Designing a minibinder against a HAD family hydrolase

The target is a HAD family hydrolase from Bacillota: MKYDGIIFDLDGTLWSTIESCVKSIAEVKSKHKEITREITEKEVISSMGLPFDEIVQIYYSYLEKDKAEKFAKEAFEKNIENLMQNGGTLYDNMTNIIKELSKYSSLYIVSNCIEGYIESFLRSSNLSKYFKDYESNGRTGLSKGENIKLIIERNNIKNAIYVGDTISDKIAADYAKIPFVFASYGFGNVEQYDYKIDSISEITKIMKN

The starting binder has 67 residues: MDPRVARAVARYAALGDDLDYLRDAYDEILDIELDPDVPKTPKDWILLIRMHIDLQRAIREEERRQQ

This is the structural model for those sequences.
């Protein structure tokens, strides 16, 4: 087997949570008169994968800093509660492919999300038993690339690959000096990659060579 | 927080590297996760899953050291 560790981004790679994000943002807006901007589904899609501090700037920069951070945190926490209970949308065949991959490779998640978001995925998808470790920007304060290196080091991964759907995923994989697998079915568009998959099942071909 | 969840969190916070204690803590957390009679809030789930994963890694590391 060529790679002993597969590290996944979350949003746009394993699942989509657009509906839950839009609903959670709207709910927070309805409770706070200070929030005057309506955040569109298009804006949610375009900002997927960005860390908390960048989301605060994109959505709430017209507000005083403490309020902007408070309302962003409230929206993220509401989203986590909803996702823990109801789940997001797994990409086609994801459950079967994750189960298959876990038989011959160690699986990991690294995401720019806040603390608790990865756990909402693991709980609601019932896939936690297939993942050996995970890390987020929200828990460590580290960049996505730094968290990839942390996961590699603390799990003794010899030959890792990173699977993601955006240019920030490509940048993170380059920082960690591991191959990048571009998931074209997600949210972003990336022109430079070591591998490209048009569905999650295509990872199995990468692992065999 | 349910008292069984609170006890598991307290045990986890006090753990060292003893393999038997790590395994006992891991088994307790799995029992809590699987038991529908133990109420778990979203925050409880975040803690349980994080502890679950960290304990598995700690157990793997200690098993490797003892080989």

All structures and binding effects here are predictions from computer models, not measurements.

Will I53T+E61N let the binder engage the target more strongly? On the binder's third helix, Ile53 packs against target Asp133 and Tyr134, while Glu61 only grazes target Arg154. Yes, the prediction is stronger binding. Thr53 keeps the same partners, and Asn61 brushes Arg154 and Asn156. Binder Ile46 now reaches target Met84, and new hydrogen bonds join binder His52 to target Ser128 and binder Arg50's backbone to Tyr134. A smaller, polar residue beside Asp133 may help the helix settle, though neither swap is tested alone. This design becomes the parent, the best so far, on which further swaps are made.

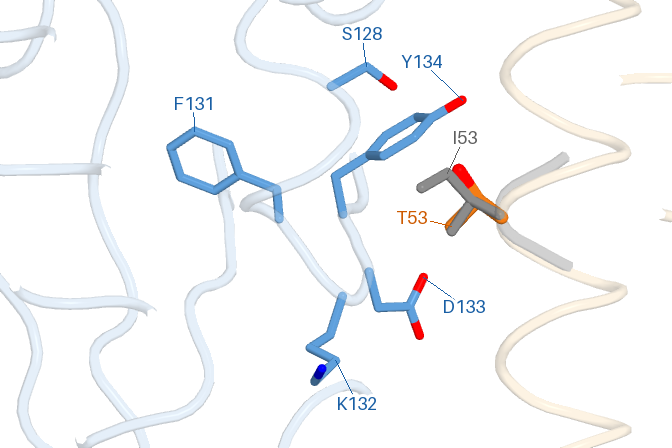
I53T beside target Asp133 and Tyr134, with the old side chain gray, the new one orange and target residues blue. Here and below, any dashes link polar atoms that lie close in one sampled model; the discussion ignores those that don't recur across predictions.

Does I49R+R57N improve binding, or is it a liability? Binder Ile49 nestles among target Glu119, Leu122, Arg123 and Tyr134, and binder Arg57 forms a salt bridge with target Asp133. It's a severe predicted liability, leaving no reliable bound arrangement. Arginine probably fits poorly in a greasy patch flanked by Arg123, and asparagine cannot replace the charge pairing.

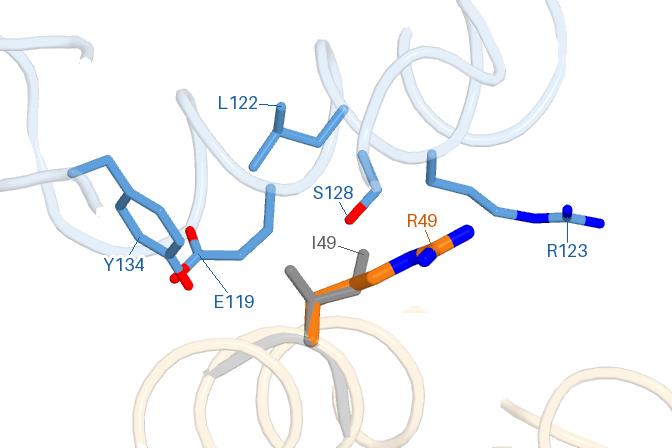
I49R, overlaid on the parent's pose, near target Glu119, Leu122, Arg123 and Tyr134.

In what direction, if any, would R50T+H52N move binding? Binder Arg50 forms salt bridges with target Asp133 and Glu135 and hydrogen-bonds with Tyr134, while binder His52 bonds to target Ser128. Downward, the model predicts. Thr50 finds hydrogen bonds to target Glu119 and Tyr134, but Asn52 has no lasting partner. The new bonds apparently cannot repay the lost salt bridges and histidine contact.

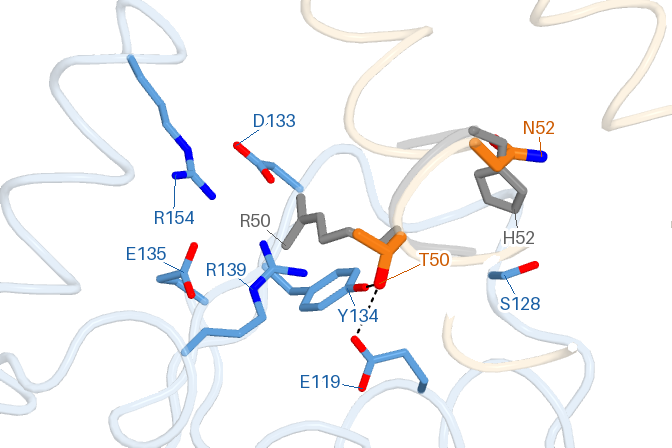
R50T+H52N near target Glu119, Ser128, Asp133, Tyr134 and Glu135.

Does I49L+R50E make the association less stable? Binder Ile49 fills the patch by target Leu122, and its neighbor Arg50 pairs with the target's acids. Yes, it is predicted to be far less stable, and no convincing complex forms. Glutamate would put negative charge near Asp133 and Glu135, a likely source of repulsion. The effect of the milder leucine swap cannot be separated out.

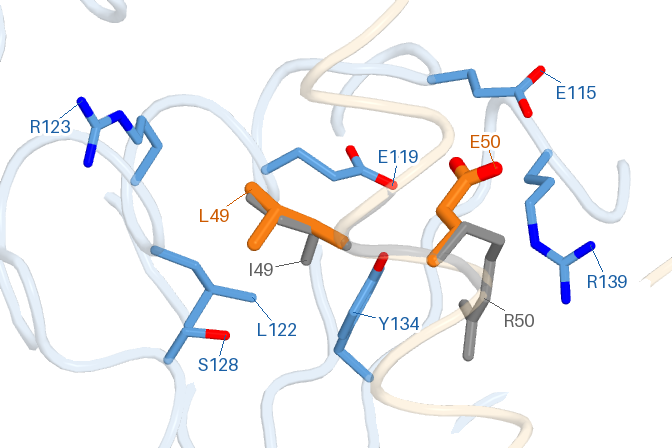
I49L+R50E, overlaid on the parent's pose, near target Glu119, Leu122, Tyr134 and Arg139.

Does I46V+I49S render the binder less effective? Binder Ile46 lies against target Met84, Gly116 and Glu119, one helical turn from Ile49 and its patch. Yes, it is expected to be less effective. Val46 no longer reaches Met84, and Ser49 touches only Glu119. Further along, binder His52 and Arg60 lose hydrogen bonds, so thinner hydrophobic packing may loosen the whole helix.

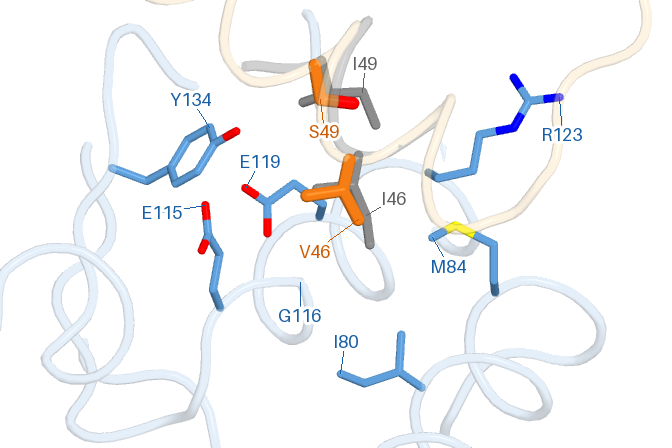
I46V+I49S among target Met84, Gly116, Glu119, Arg123 and Tyr134.

Can you tell whether W45M+R60Y improves or worsens binding? Binder Trp45 rests on target Met84 and Arg123, and binder Arg60 hydrogen-bonds to target Asn155 and the backbone of Lys132. It worsens predicted binding. Met45 keeps both partners, though it offers less surface, and Tyr60 makes no steady contact. Tyrosine probably cannot mimic arginine's flexible reach and multiple hydrogen-bond donors.

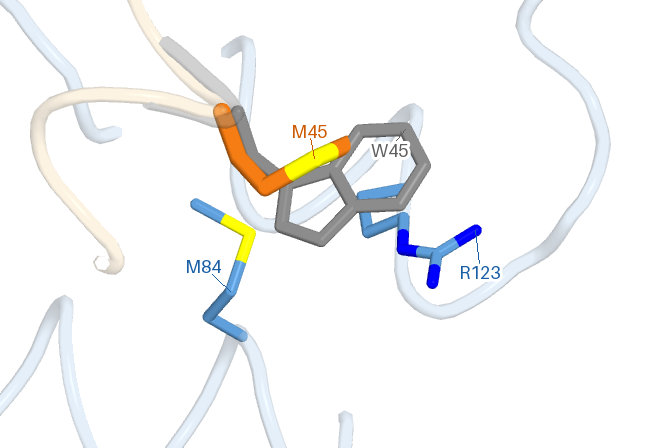
W45M beside target Met84 and Arg123.

Will L15M+E28L let the binder hold the target more strongly? Binder Leu15 sits in a loop and Glu28 on the second helix, neither in steady contact with the target. Yes, more strongly, according to the prediction. Met15 and Leu28 stay off the target too, so contacts do not explain the gain, and an effect on the binder's own fold is only a guess. This design is the new parent.

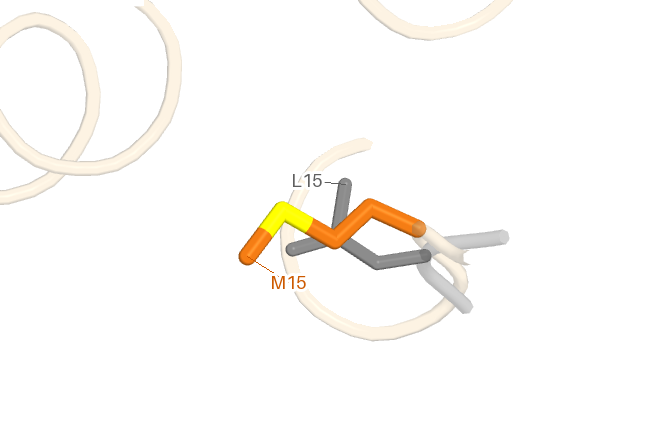
L15M, with no target residue close enough to be drawn.

Is I49V+R60I an improvement or a liability? Binder Ile49 spans target Glu119, Leu122, Arg123 and Tyr134, and binder Arg60 bonds to target Lys132 and Asn155. It's a major liability for predicted binding. The shorter Val49 loses Arg123, and Ile60 leans on Lys132 without hydrogen bonds. Binder Gln56 gains a bond to target Phe131's backbone, seemingly too little to offset losses at both sites.

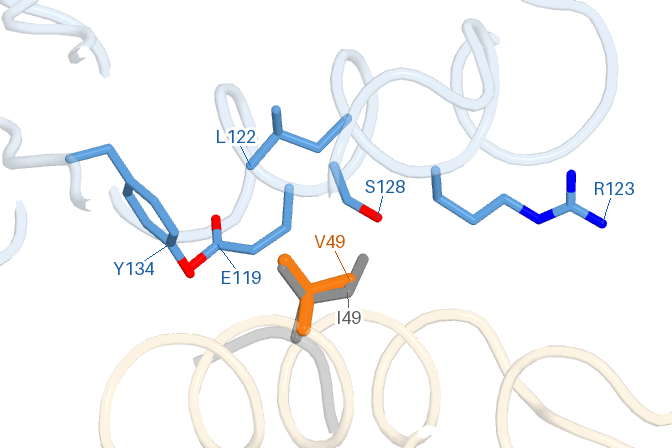
I49V among target Glu119, Leu122, Arg123 and Tyr134.

Which way, if any, would R50L+N61D move binding? In this parent, binder Arg50 pairs with target Asp133 and bonds with Tyr134, while binder Asn61 merely skims target Arg154 and Asn156. Sharply downward in the prediction, with no dependable docking. Because Asn61 touches so little, the likelier cause is leucine, whose side chain offers neither charge nor hydrogen bonds.

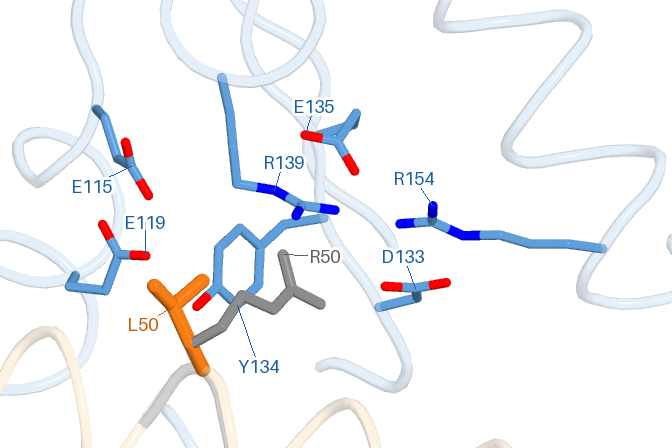
R50L, overlaid on the parent's pose, near target Asp133, Tyr134, Glu135 and Arg139.

Does P42N+R60Y make the complex less stable? Binder Pro42, at the start of the third helix, packs against target Glu81 and Met84, while binder Arg60 holds target Lys132 and Asn155. Yes, computed stability falls. Asn42 keeps only Met84, and Tyr60 again finds no regular partner. Weaker contacts toward both ends of the helix may account for the drop.

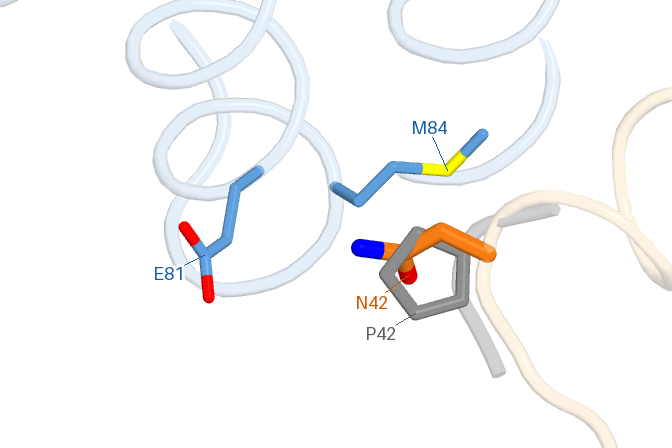
P42N beside target Glu81 and Met84.

Does P42I+I49S leave the binder less effective? Binder Pro42 covers target Glu81 and Met84, and binder Ile49 occupies the patch by target Leu122. Yes, less effective in the model. Ile42 keeps proline's partners. Ser49 touches Glu119 and hydrogen-bonds to Tyr134 but loses Leu122 and Arg123, while binder Asn61 gains a bond to target Asn156. Added polar bonds seem a poor exchange for hydrophobic packing.

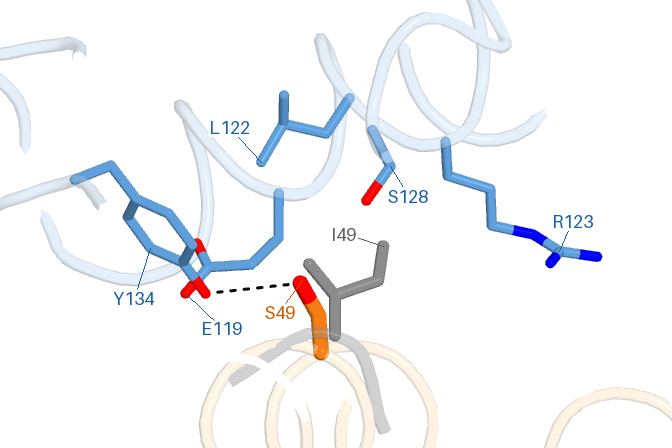
I49S among target Glu119, Leu122, Arg123 and Tyr134.

Can you say whether R57K+R64V improves or worsens binding? Binder Arg57 packs on target Asp133 and Arg154, forming a salt bridge with the former, and binder Arg64 lies against target Asn156. It is predicted to worsen it. Lys57 keeps the salt bridge and bonds to Arg154's backbone, but Val64 loses its contact. Binder Thr53 also slips off Asp133, and Arg60 releases target Asn155, suggesting that this end needs reach and shape as well as charge.

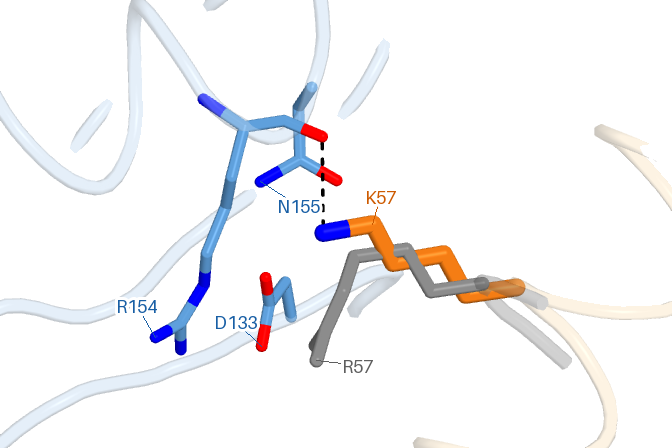
R57K near target Asp133, Arg154 and Asn155.

Will W45F+T53K let the binder engage more strongly? Binder Trp45 covers target Met84 and Arg123, and binder Thr53 sits against target Asp133 and Tyr134. No, much less strongly, the model predicts. Phe45 keeps its partners, while Lys53 leaves Asp133 and bonds to the backbones of target Ser128 and Phe131. Binder Ile49 loses target Leu122, and Arg50 and His52 each lose a hydrogen bond, so the long lysine may be displacing the helix.

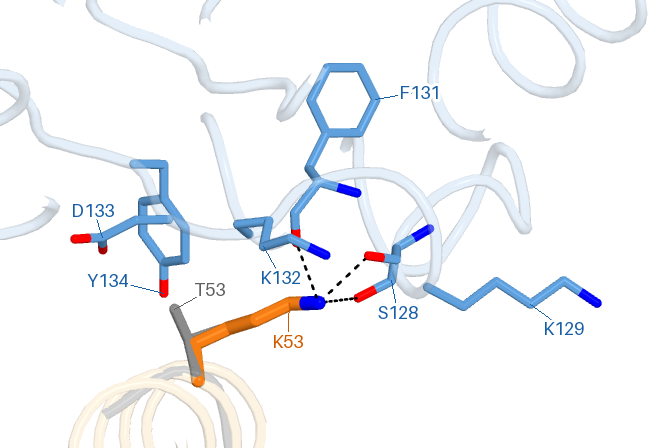
W45F+T53K at position 53, near target Ser128, Phe131, Asp133 and Tyr134.

Does I49V+R50I help binding, or is it a liability? Binder Ile49 and Arg50 both meet target Tyr134, with the former also on Leu122 and the latter paired with Asp133. It's a serious predicted liability, with no trustworthy bound structure. Trimming one side chain and removing its neighbor's charge probably undermines the center of the interface.

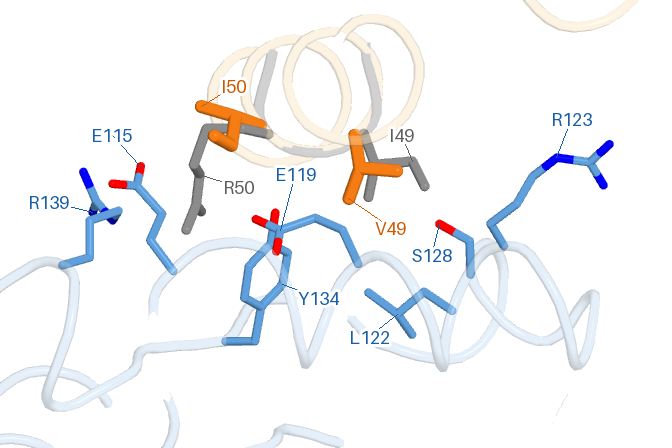
I49V+R50I, overlaid on the parent's pose, near target Glu119, Leu122, Tyr134 and Arg139.

In what direction, if any, would I46K+N61S shift binding? Binder Ile46 packs against target Met84, Gly116 and Glu119, while binder Asn61 lightly touches target Arg154 and Asn156. Steeply downward, by prediction, and the binder finds no credible placement. Despite nearby Glu119, lysine probably suits this close-packed spot poorly, though the serine swap may contribute.

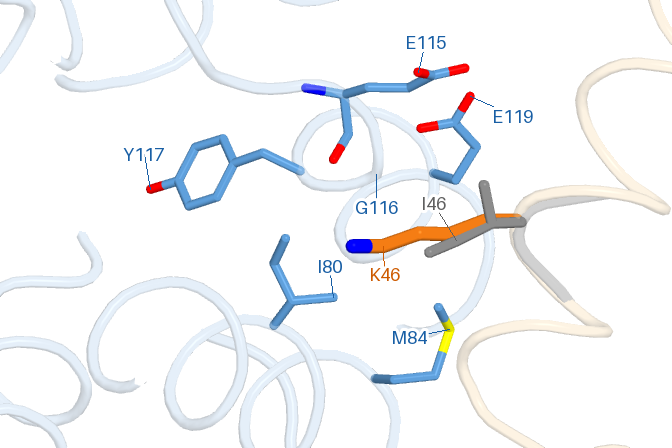
I46K, overlaid on the parent's pose, near target Met84, Gly116 and Glu119.

The best design overall carries I53T+E61N and L15M+E28L, and is predicted to bind better than the start through a confidently modelled interface: MDPRVARAVARYAAMGDDLDYLRDAYDLILDIELDPDVPKTPKDWILLIRMHTDLQRAIRNEERRQQ

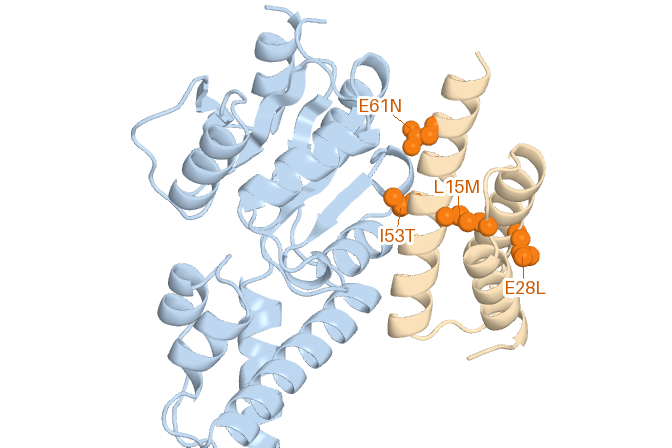
The final complex, with the target pale blue, the binder pale orange and side chains that differ from the start as orange spheres.

The predictions favor a helix with a hydrophobic stretch followed by a polar one, though paired swaps make each position's preference an inference. Binder Pro42, Trp45, Ile46 and Ile49 supply nonpolar bulk against the target surface around Met84, Glu119, Leu122 and Arg123. Binder Arg50 and Arg57 supply positive charge for target Asp133, with compact Thr53 between them. Binder His52 and Arg60 provide hydrogen bonds to target Ser128, Lys132 and Asn155, and Arg64 reaches target Asn156.

The models disfavor shrinking or charging binder positions 46 and 49, replacing Arg50 with a neutral or acidic residue, putting a long side chain at 53, and trading Arg60 for one that is aromatic or hydrophobic. They also suggest that positions away from the interface are worth exploring.